The target was an N-acetyltransferase from an unclassified Campylobacter.

Target sequence: MGEKIHFNTDKASIVFESKRTYARLLTQSDFKALHEILSDERVMYNWGHGFSEAESKEWLLFQMQCFKLDGFCKFGVFNKTSQALMGCVGLNYEFIRLNNAFKERIVELGYIFSTQFWGQNYAFESTKACCEYAFNILNLKQIYALISADNTASIKLAKKLGMQEIGKNTLEKNELVFKLEHTKEK

Starting binder sequence: SREERERRVRKALKKVREKVKEKGIPFSAMMQNYVFKFMRRAIGDDDDDDDDEVLEFLEQNKERFIQYMQVFASPENAKVVYEIIKEVMSE

Modelled complex:
Amino acid sequence: MGEKIHFNTDKASIVFESKRTYARLLTQSDFKALHEILSDERVMYNWGHGFSEAESKEWLLFQMQCFKLDGFCKFGVFNKTSQALMGCVGLNYEFIRLNNAFKERIVELGYIFSTQFWGQNYAFESTKACCEYAFNILNLKQIYALISADNTASIKLAKKLGMQEIGKNTLEKNELVFKLEHTKEK
Amino acid sequence: SREERERRVRKALKKVREKVKEKGIPFSAMMQNYVFKFMRRAIGDDDDDDDDEVLEFLEQNKERFIQYMQVFASPENAKVVYEIIKEVMSE
């Protein structure tokens, strides 16, 4: 069985990668595949609904603007073998209130995956690669995850990444704050 | 007091939504969420010096707010939305 390499998405455009996946900027040509993922209410359960086409377009444009302004965003995660868009993994600035003190412009790790790729360790694999990218390429000192206390799958993933629960984001009703520090010396 | 700040932000968002609608500017759910987060951050931790700290935050973050908001609306409309937020939060 031969592996087909997609030349338009060659390694020059890859932002980070893992054994089975690679991540790159989403473009307008990815919209149809992206919308299929974002319109699925199972995937978007924590947002309360599956996205309409208008909402998916706004989300994509927002991530593109985040990259332009911040140098990072949610990236598209693709299967190396099939070249299929599997989901998104990335980094955004957020504001939190941790133990009655504001933390401005923390960098939050987040991910979204199509249900077709659940339970196969793709989320861990790609988020781990994203953490390494954050520390080694972006030179960030720490990253955060903001996770609803009833989202047991995301909590398990954060712990598997080595993140530590450090409190609650009191700007939200029931949101836990996880932190991962870069401890490697230069 | 946390419940009071949350109620204040949601009341402010309602006013902003009404004024943006009056200006004929489309105000999507994603725009509203971004505005909500922006106002929540501006209110901050403390209600003692809120007005001075709120205005300082708004001024320091004006250009960045407009840069993000113009994805959803024109640069001109993004400026109008910013000024509405400033007006509402100064009340």

All structures and outcomes here came from computational prediction, and none was measured in an experiment.

## Step 1: D45Y, Q67Y

The starting binder received D45Y and Q67Y. Its loop residue D45 had formed a salt bridge with target R97 and a hydrogen bond to the backbone of target F102, while Q67, in helix 3, had contacted target Q65 and L69. Predicted binding was far weaker, and both changes were discarded. The variant could not be placed reliably on the target. Losing the salt bridge may have contributed, but neither change was tested alone.

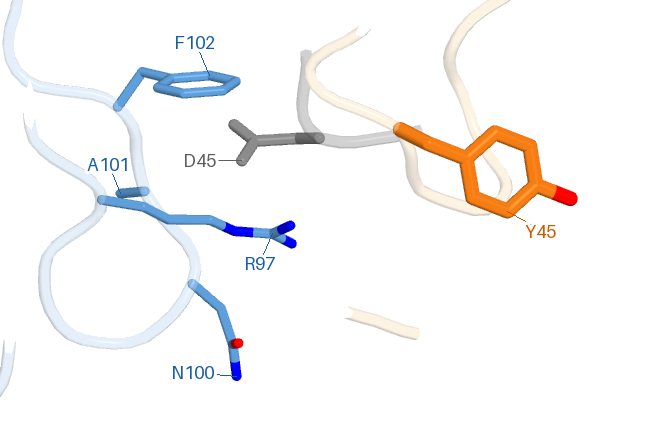
D45Y laid onto the earlier design's pose near target R97 and F102, with the old side chain gray, the new one orange and target residues blue. Only one of the repeated predictions is pictured each time, with dashes for its possible hydrogen bonds; only those that persist from model to model count as bonds in the text.

## Step 2: Y68K

Y68K replaced a helix 3 tyrosine that had rested against target F62, C66 and L69 and hydrogen-bonded to target D70. The calculation strongly disfavored this change, and it was dropped. No dependable binding arrangement emerged. Lysine could in principle pair with D70, but it probably could not replace an aromatic ring over this nonpolar patch.

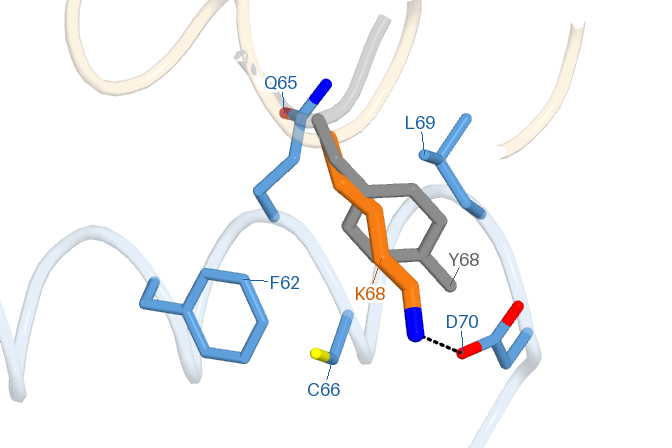
Y68K beside target F62, C66, L69 and D70.

## Step 3: R2Q, M30R, F72L

This step combined R2Q, M30R and F72L. Binder R2, in helix 1, had grazed target T170; M30, in helix 2, had lain against target F51, E58 and W59; and F72, in helix 3, had met target E58 and F62. The set was expected to reduce affinity greatly and was rejected. The binder's placement became uncertain. A charge at the largely aromatic site around position 30 was a plausible cause, though not an isolated one.

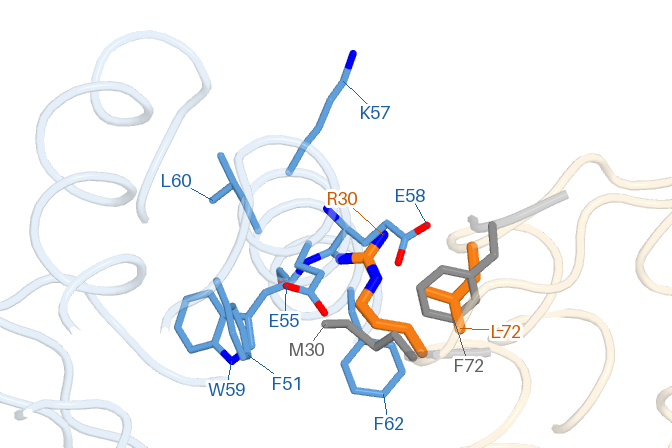
M30R and F72L laid onto the earlier pose, with target F51, E58, W59 and F62.

## Step 4: Q67D

Q67D altered the binder glutamine that had leaned on target L69 and made a backbone hydrogen bond to target Q65. Predicted binding was weaker, so glutamine stayed. Aspartate preserved both contacts. Elsewhere, binder M30 and N33 gained contact with target W47, and binder R40 lost its packing against target L171. The local contacts did not explain the result, although a negative charge near target D70 may have been unfavorable.

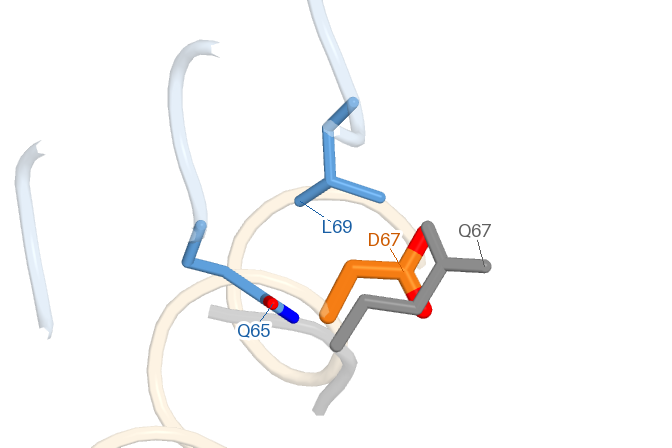
Q67D with target Q65 and L69.

## Step 5: R2E, E6Y, Q67E

R2E, E6Y and Q67E were introduced together. In helix 1, R2 and E6 had only brushed target T170 and L171, respectively, while Q67 had engaged target Q65 and L69. The combination was expected to hurt and was set aside. E67 retained the glutamine's contacts, E2 lightly touched target T170 and E172, and Y6 had no consistent partner. This fitted a penalty for acid at position 67, but the helix 1 changes could also have been responsible.

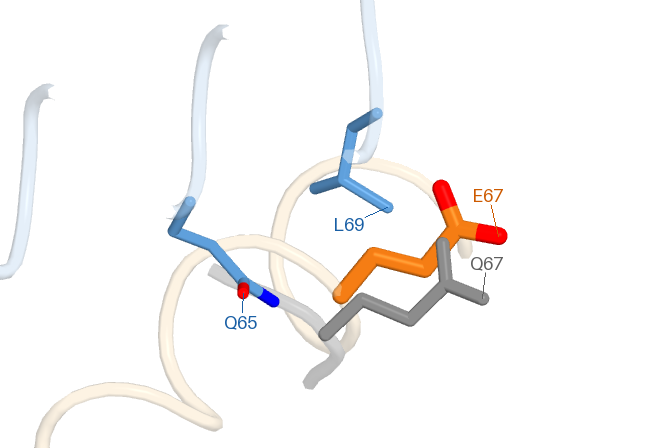
Q67E with target Q65 and L69.

## Step 6: G44I

G44I added a branched side chain to a binder loop position that had made only marginal contact with target R97. It was disfavored by the calculation, and glycine was kept. I44 settled against target R97 and K103, and binder F57 and N61 reached target K103 and F95, respectively. However, packing was lost between binder D45 and target R97 and between binder R40 and target L171. The added bulk may have disturbed a loop that benefited from glycine's flexibility.

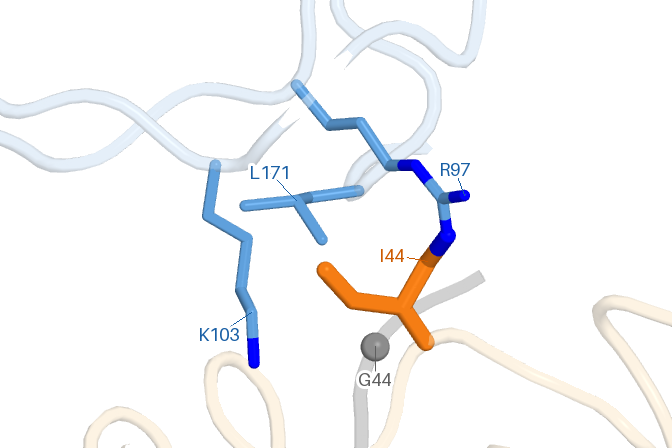
G44I near target R97, K103 and L171, with the old binder laid onto the new pose.

## Step 7: M30L, Y34M, R64F

The changes were M30L, Y34M and R64F. In helix 2, M30 had contacted target F51, E58 and W59, and Y34 had rested on target F62. In helix 3, R64 had formed a salt bridge with target D70 while lying near the like-charged target R105. Predicted binding was much weaker, and none was retained. The complex could not be modelled with confidence. Losing nonpolar packing and a salt bridge at once was a possible explanation.

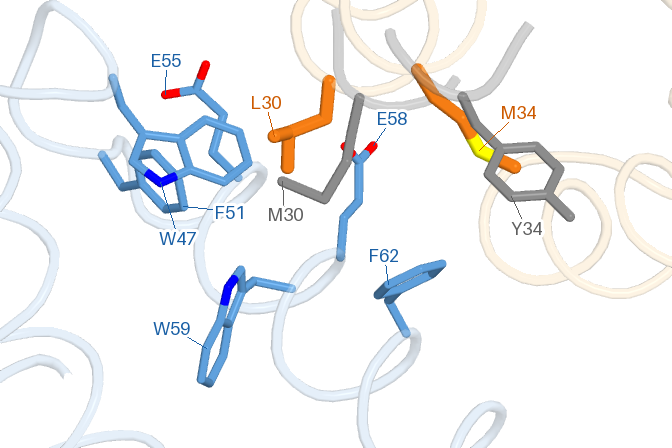
M30L and Y34M with target F51, E58, W59 and F62.

## Step 8: R2N, K37Y, V71N

R2N, K37Y and V71N affected all three of these helices. Binder R2 had skimmed target T170, K37 in helix 2 had formed a salt bridge with target E94, and V71 in helix 3 had sat against target L61 and Q65. A large reduction in affinity was expected, so the starting sequence remained the working design. No trustworthy pose was obtained. Removing a charge pair and making a nonpolar contact polar could each have contributed.

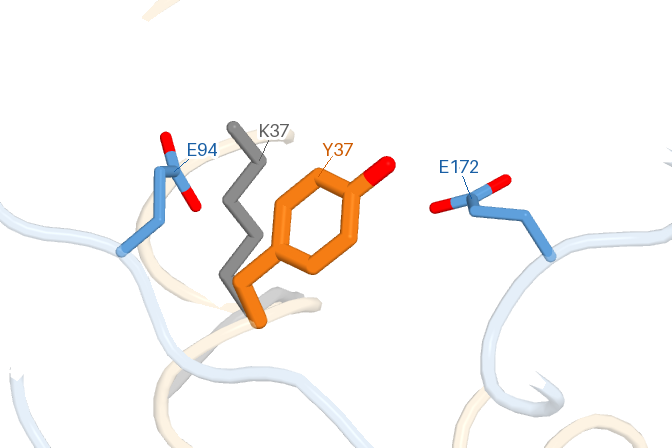
K37Y laid onto the earlier pose, with target E94 and E172.

## Step 9: R40K, F72Y

R40K was paired with F72Y. R40, in helix 2, had lain against target L171, hydrogen-bonded to its backbone and formed a salt bridge with target E172. Binder F72 had contacted target E58 and F62. The calculation favored the pair, and this variant became the working design. K40 kept the salt bridge, Y72 stayed against target E58, and binder R2 gained packing with target E172 and K173. Preserving charge and aromatic character may have allowed a better overall fit, but neither change could be credited alone.

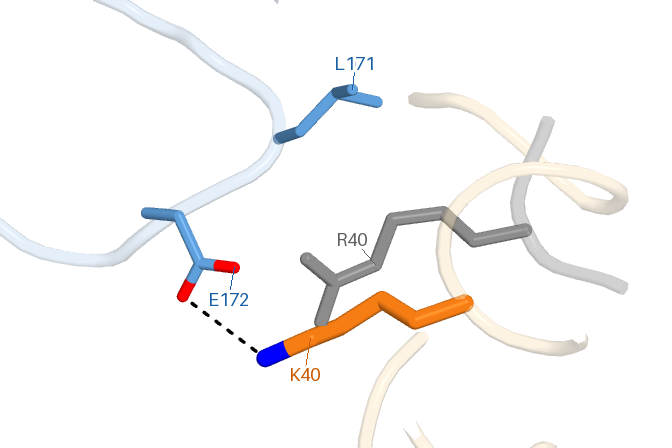
R40K with target L171 and E172.

## Step 10: R5Y, Y68K

The new working design received R5Y and Y68K. R5, in helix 1, had hydrogen-bonded to the backbone of target T170, and Y68 had covered target F62, C66 and L69 while bonding to D70. Predicted binding was far weaker, and the pair was discarded. As in step 2, the binder found no reliable position, suggesting that Y68K was sufficient to explain the loss.

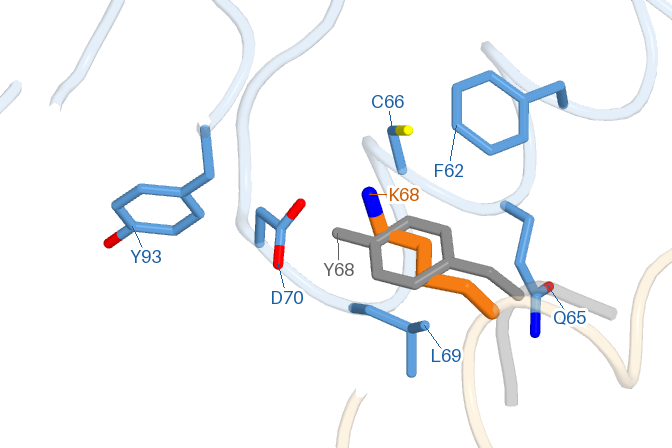
Y68K among target F62, C66, L69, D70 and Y93.

## Step 11: M30L, D47V

M30L was combined with D47V. In the working design, M30 had nestled among target W47, F51, E55, E58 and W59, whereas loop residue D47 had no regular target partner. These changes were expected to hurt considerably and were not adopted. L30 reached only target E55 and E58, and V47 made no lasting contact. Withdrawal from the aromatic residues was a likely contributor.

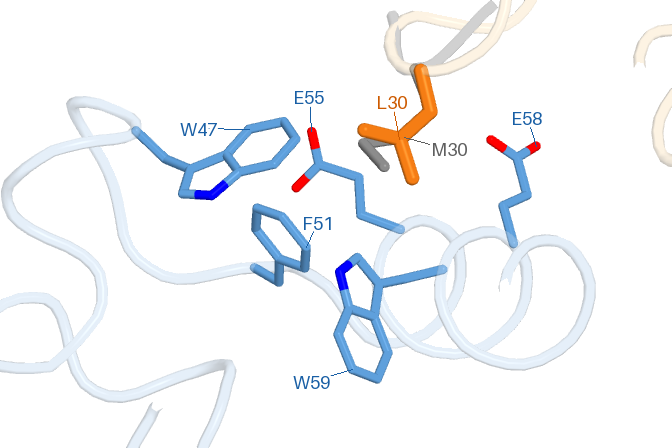
M30L with target W47, F51, E55, E58 and W59.

## Step 12: R2K, M30L

Here M30L accompanied R2K. Binder R2 had rested against target E172 and K173, and M30 had occupied the site lined by target W47, F51 and W59. The variant was strongly disfavored by the calculation and was dropped. K2 shifted to target T170, while L30 kept target W47, F51, E55 and E58 but lost W59. A poorer fit at either site could have mattered.

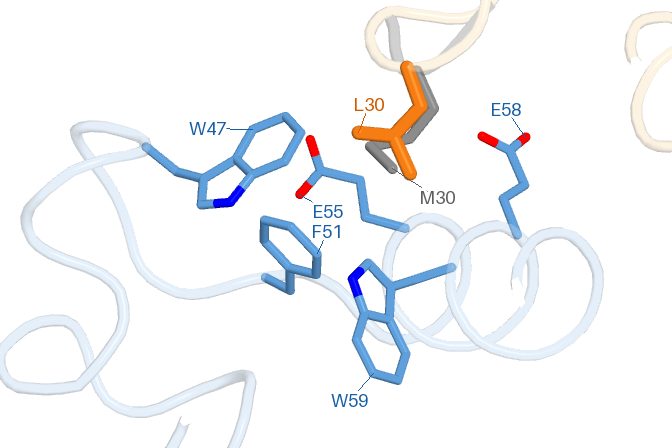
M30L beside target W47, F51 and W59.

## Step 13: Y68K

Y68K was made alone in the working design, again removing the ring that had contacted target F62, C66 and L69 and the hydrogen bond to target D70. It was expected to reduce affinity sharply, and tyrosine was retained. The binding mode was again unresolved, indicating that the dependence on this tyrosine had persisted after R40K and F72Y.

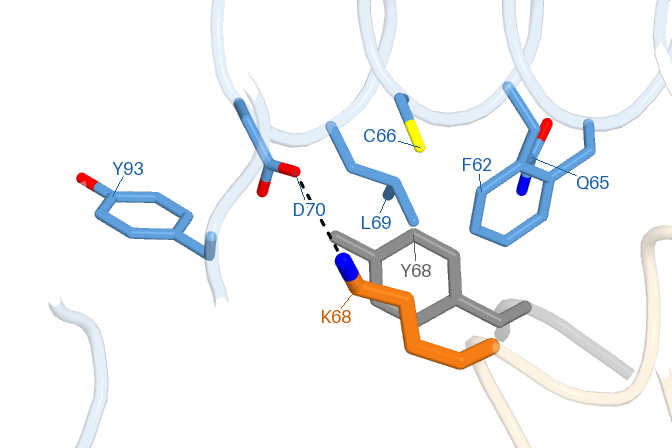
Y68K with target F62, Q65, C66, L69 and D70.

## Step 14: M30L

M30L alone replaced the binder methionine that had touched target W47, F51, E55, E58 and W59. Predicted binding was weaker, and methionine stayed. L30 lost target F51 and W59, and the salt bridge from binder K37 to target E94 disappeared. Branched leucine probably fitted this site less well than the longer, flexible methionine. The larger penalties in steps 11 and 12 suggested that D47V and R2K had added costs alongside it.

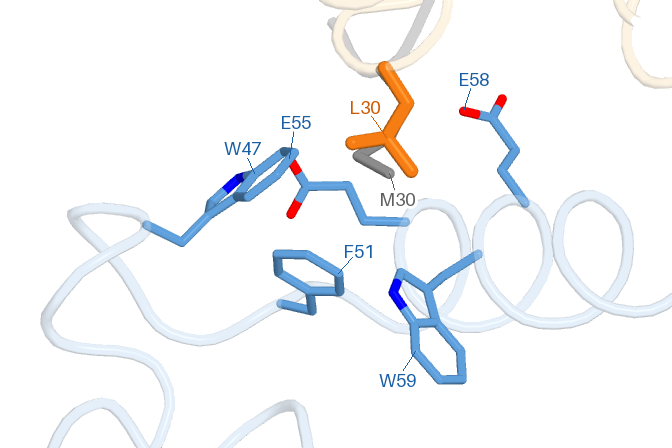
M30L among target W47, F51, E55, E58 and W59.

## Step 15: R64E, Q67L, Y68R

Helix 3 received R64E, Q67L and Y68R. R64 had paired with target D70, Q67 had contacted target Q65 and L69, and Y68 had spanned target F62, C66, L69 and D70. The calculation heavily disfavored the set, which was rejected. E64 only grazed target R105, and L67 kept the glutamine's contacts. R68 retained target L69 and formed a salt bridge with D70, but lost F62 and C66. A charge pair apparently did not compensate for aromatic packing, although the accompanying changes may have shared the cost.

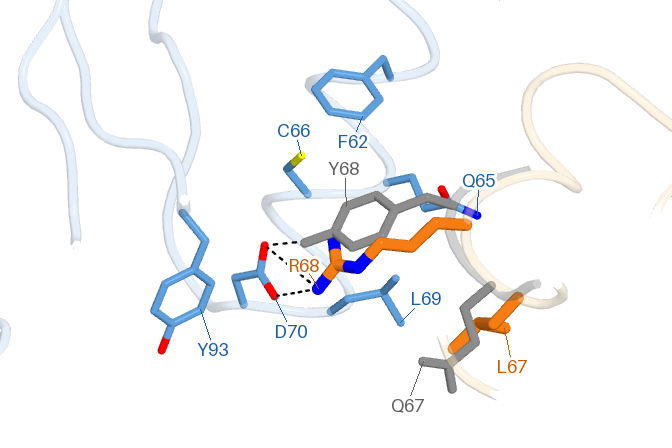
Y68R and Q67L with target F62, Q65, C66, L69 and D70.

## Step 16: R5Y, N33H, I43L

This step introduced R5Y, N33H and I43L. Binder R5 had bonded to the backbone of target T170; in helix 2, N33 had scarcely reached target W47 and I43 had no stable target contact. The changes were expected to enhance affinity, and all three entered the working design. H33 lay against target W47, Y5 brushed target L171, and L43 remained without a partner. Binder R2 took over the T170 hydrogen bond, and Y72 gained one to the backbone of target E58. Ring contact with W47 may have helped, but its contribution was not isolated.

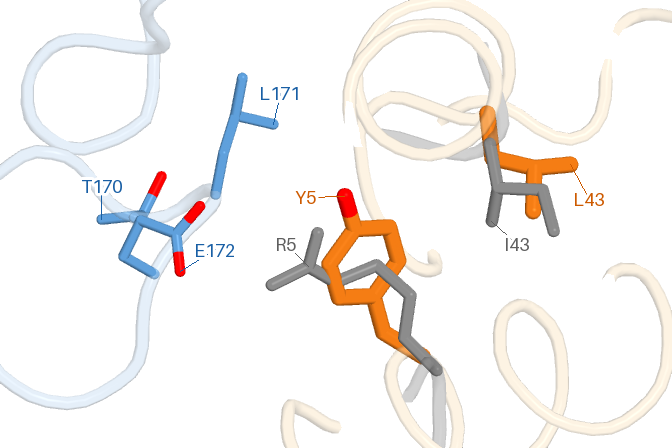
R5Y and I43L with target T170, L171 and E172.

## Step 17: R41A

R41A shortened a helix 2 side chain that had contacted target F95, K103 and L171. Predicted binding was stronger, and the change was kept. A41 retained only target F95. Binder N61 also met F95, binder D46 gained a salt bridge with target R97, and Y68 added packing against target D70, although binder K40 and D45 lost some contacts. Removing a bulky positive residue near target K103 may have let the neighboring surfaces settle together.

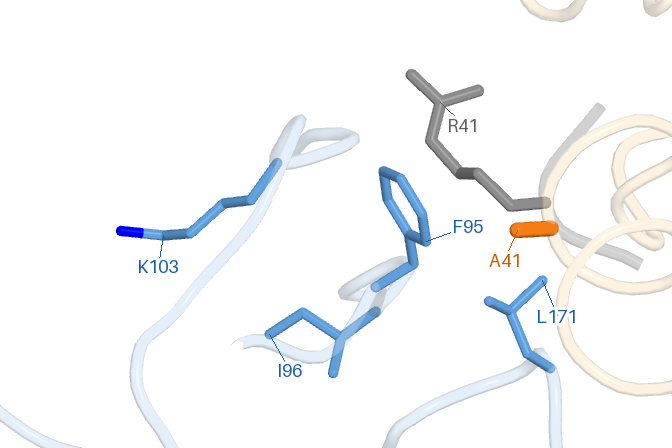
R41A with target F95, I96, K103 and L171.

## Final design

The best design carried R5Y, N33H, R40K, R41A, I43L and F72Y. Its predicted binding was far stronger than that of the starting binder, and its interface was modelled with confidence.

Final binder sequence: SREEYERRVRKALKKVREKVKEKGIPFSAMMQHYVFKFMKAALGDDDDDDDDEVLEFLEQNKERFIQYMQVYASPENAKVVYEIIKEVMSE

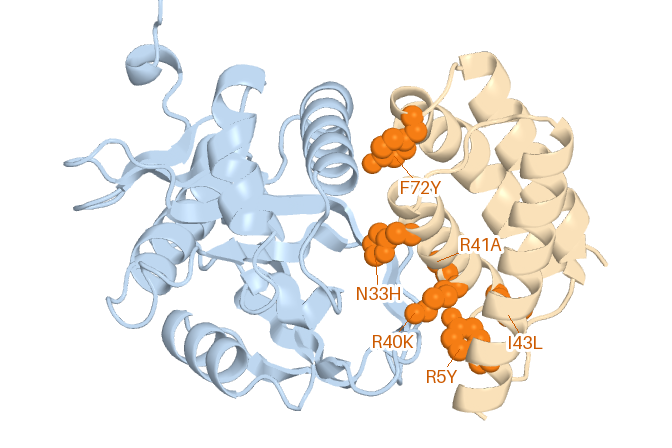
The final complex, with the target pale blue, the binder pale orange and side chains that differ from the start as orange spheres.

## What the predictions favored

The clearest preferences lay at binder positions 68 and 30. Tyrosine at 68 covered target F62, C66 and L69 while hydrogen-bonding to D70, and flexible methionine at 30 fitted beside target W47 and F51. Binder Y34, M69 and Y72 also surrounded target F62, and H33 met target W47, consistent with a center of aromatic and nonpolar side chains, although these positions were not tested singly.

Around this center, the favored design matched charges, pairing binder K37 and K40 with target E94 and E172, and binder D46 and D49 with target R97. Single changes supported a small alanine over arginine at 41, against target F95, and a neutral glutamine over aspartate at 67.

The predictions argued against lysine at binder position 68, leucine at 30, aspartate at 67 and isoleucine in place of G44. Arginine at 30 or 68 and glutamate at 67 also appeared best avoided, though they were tried only alongside other changes.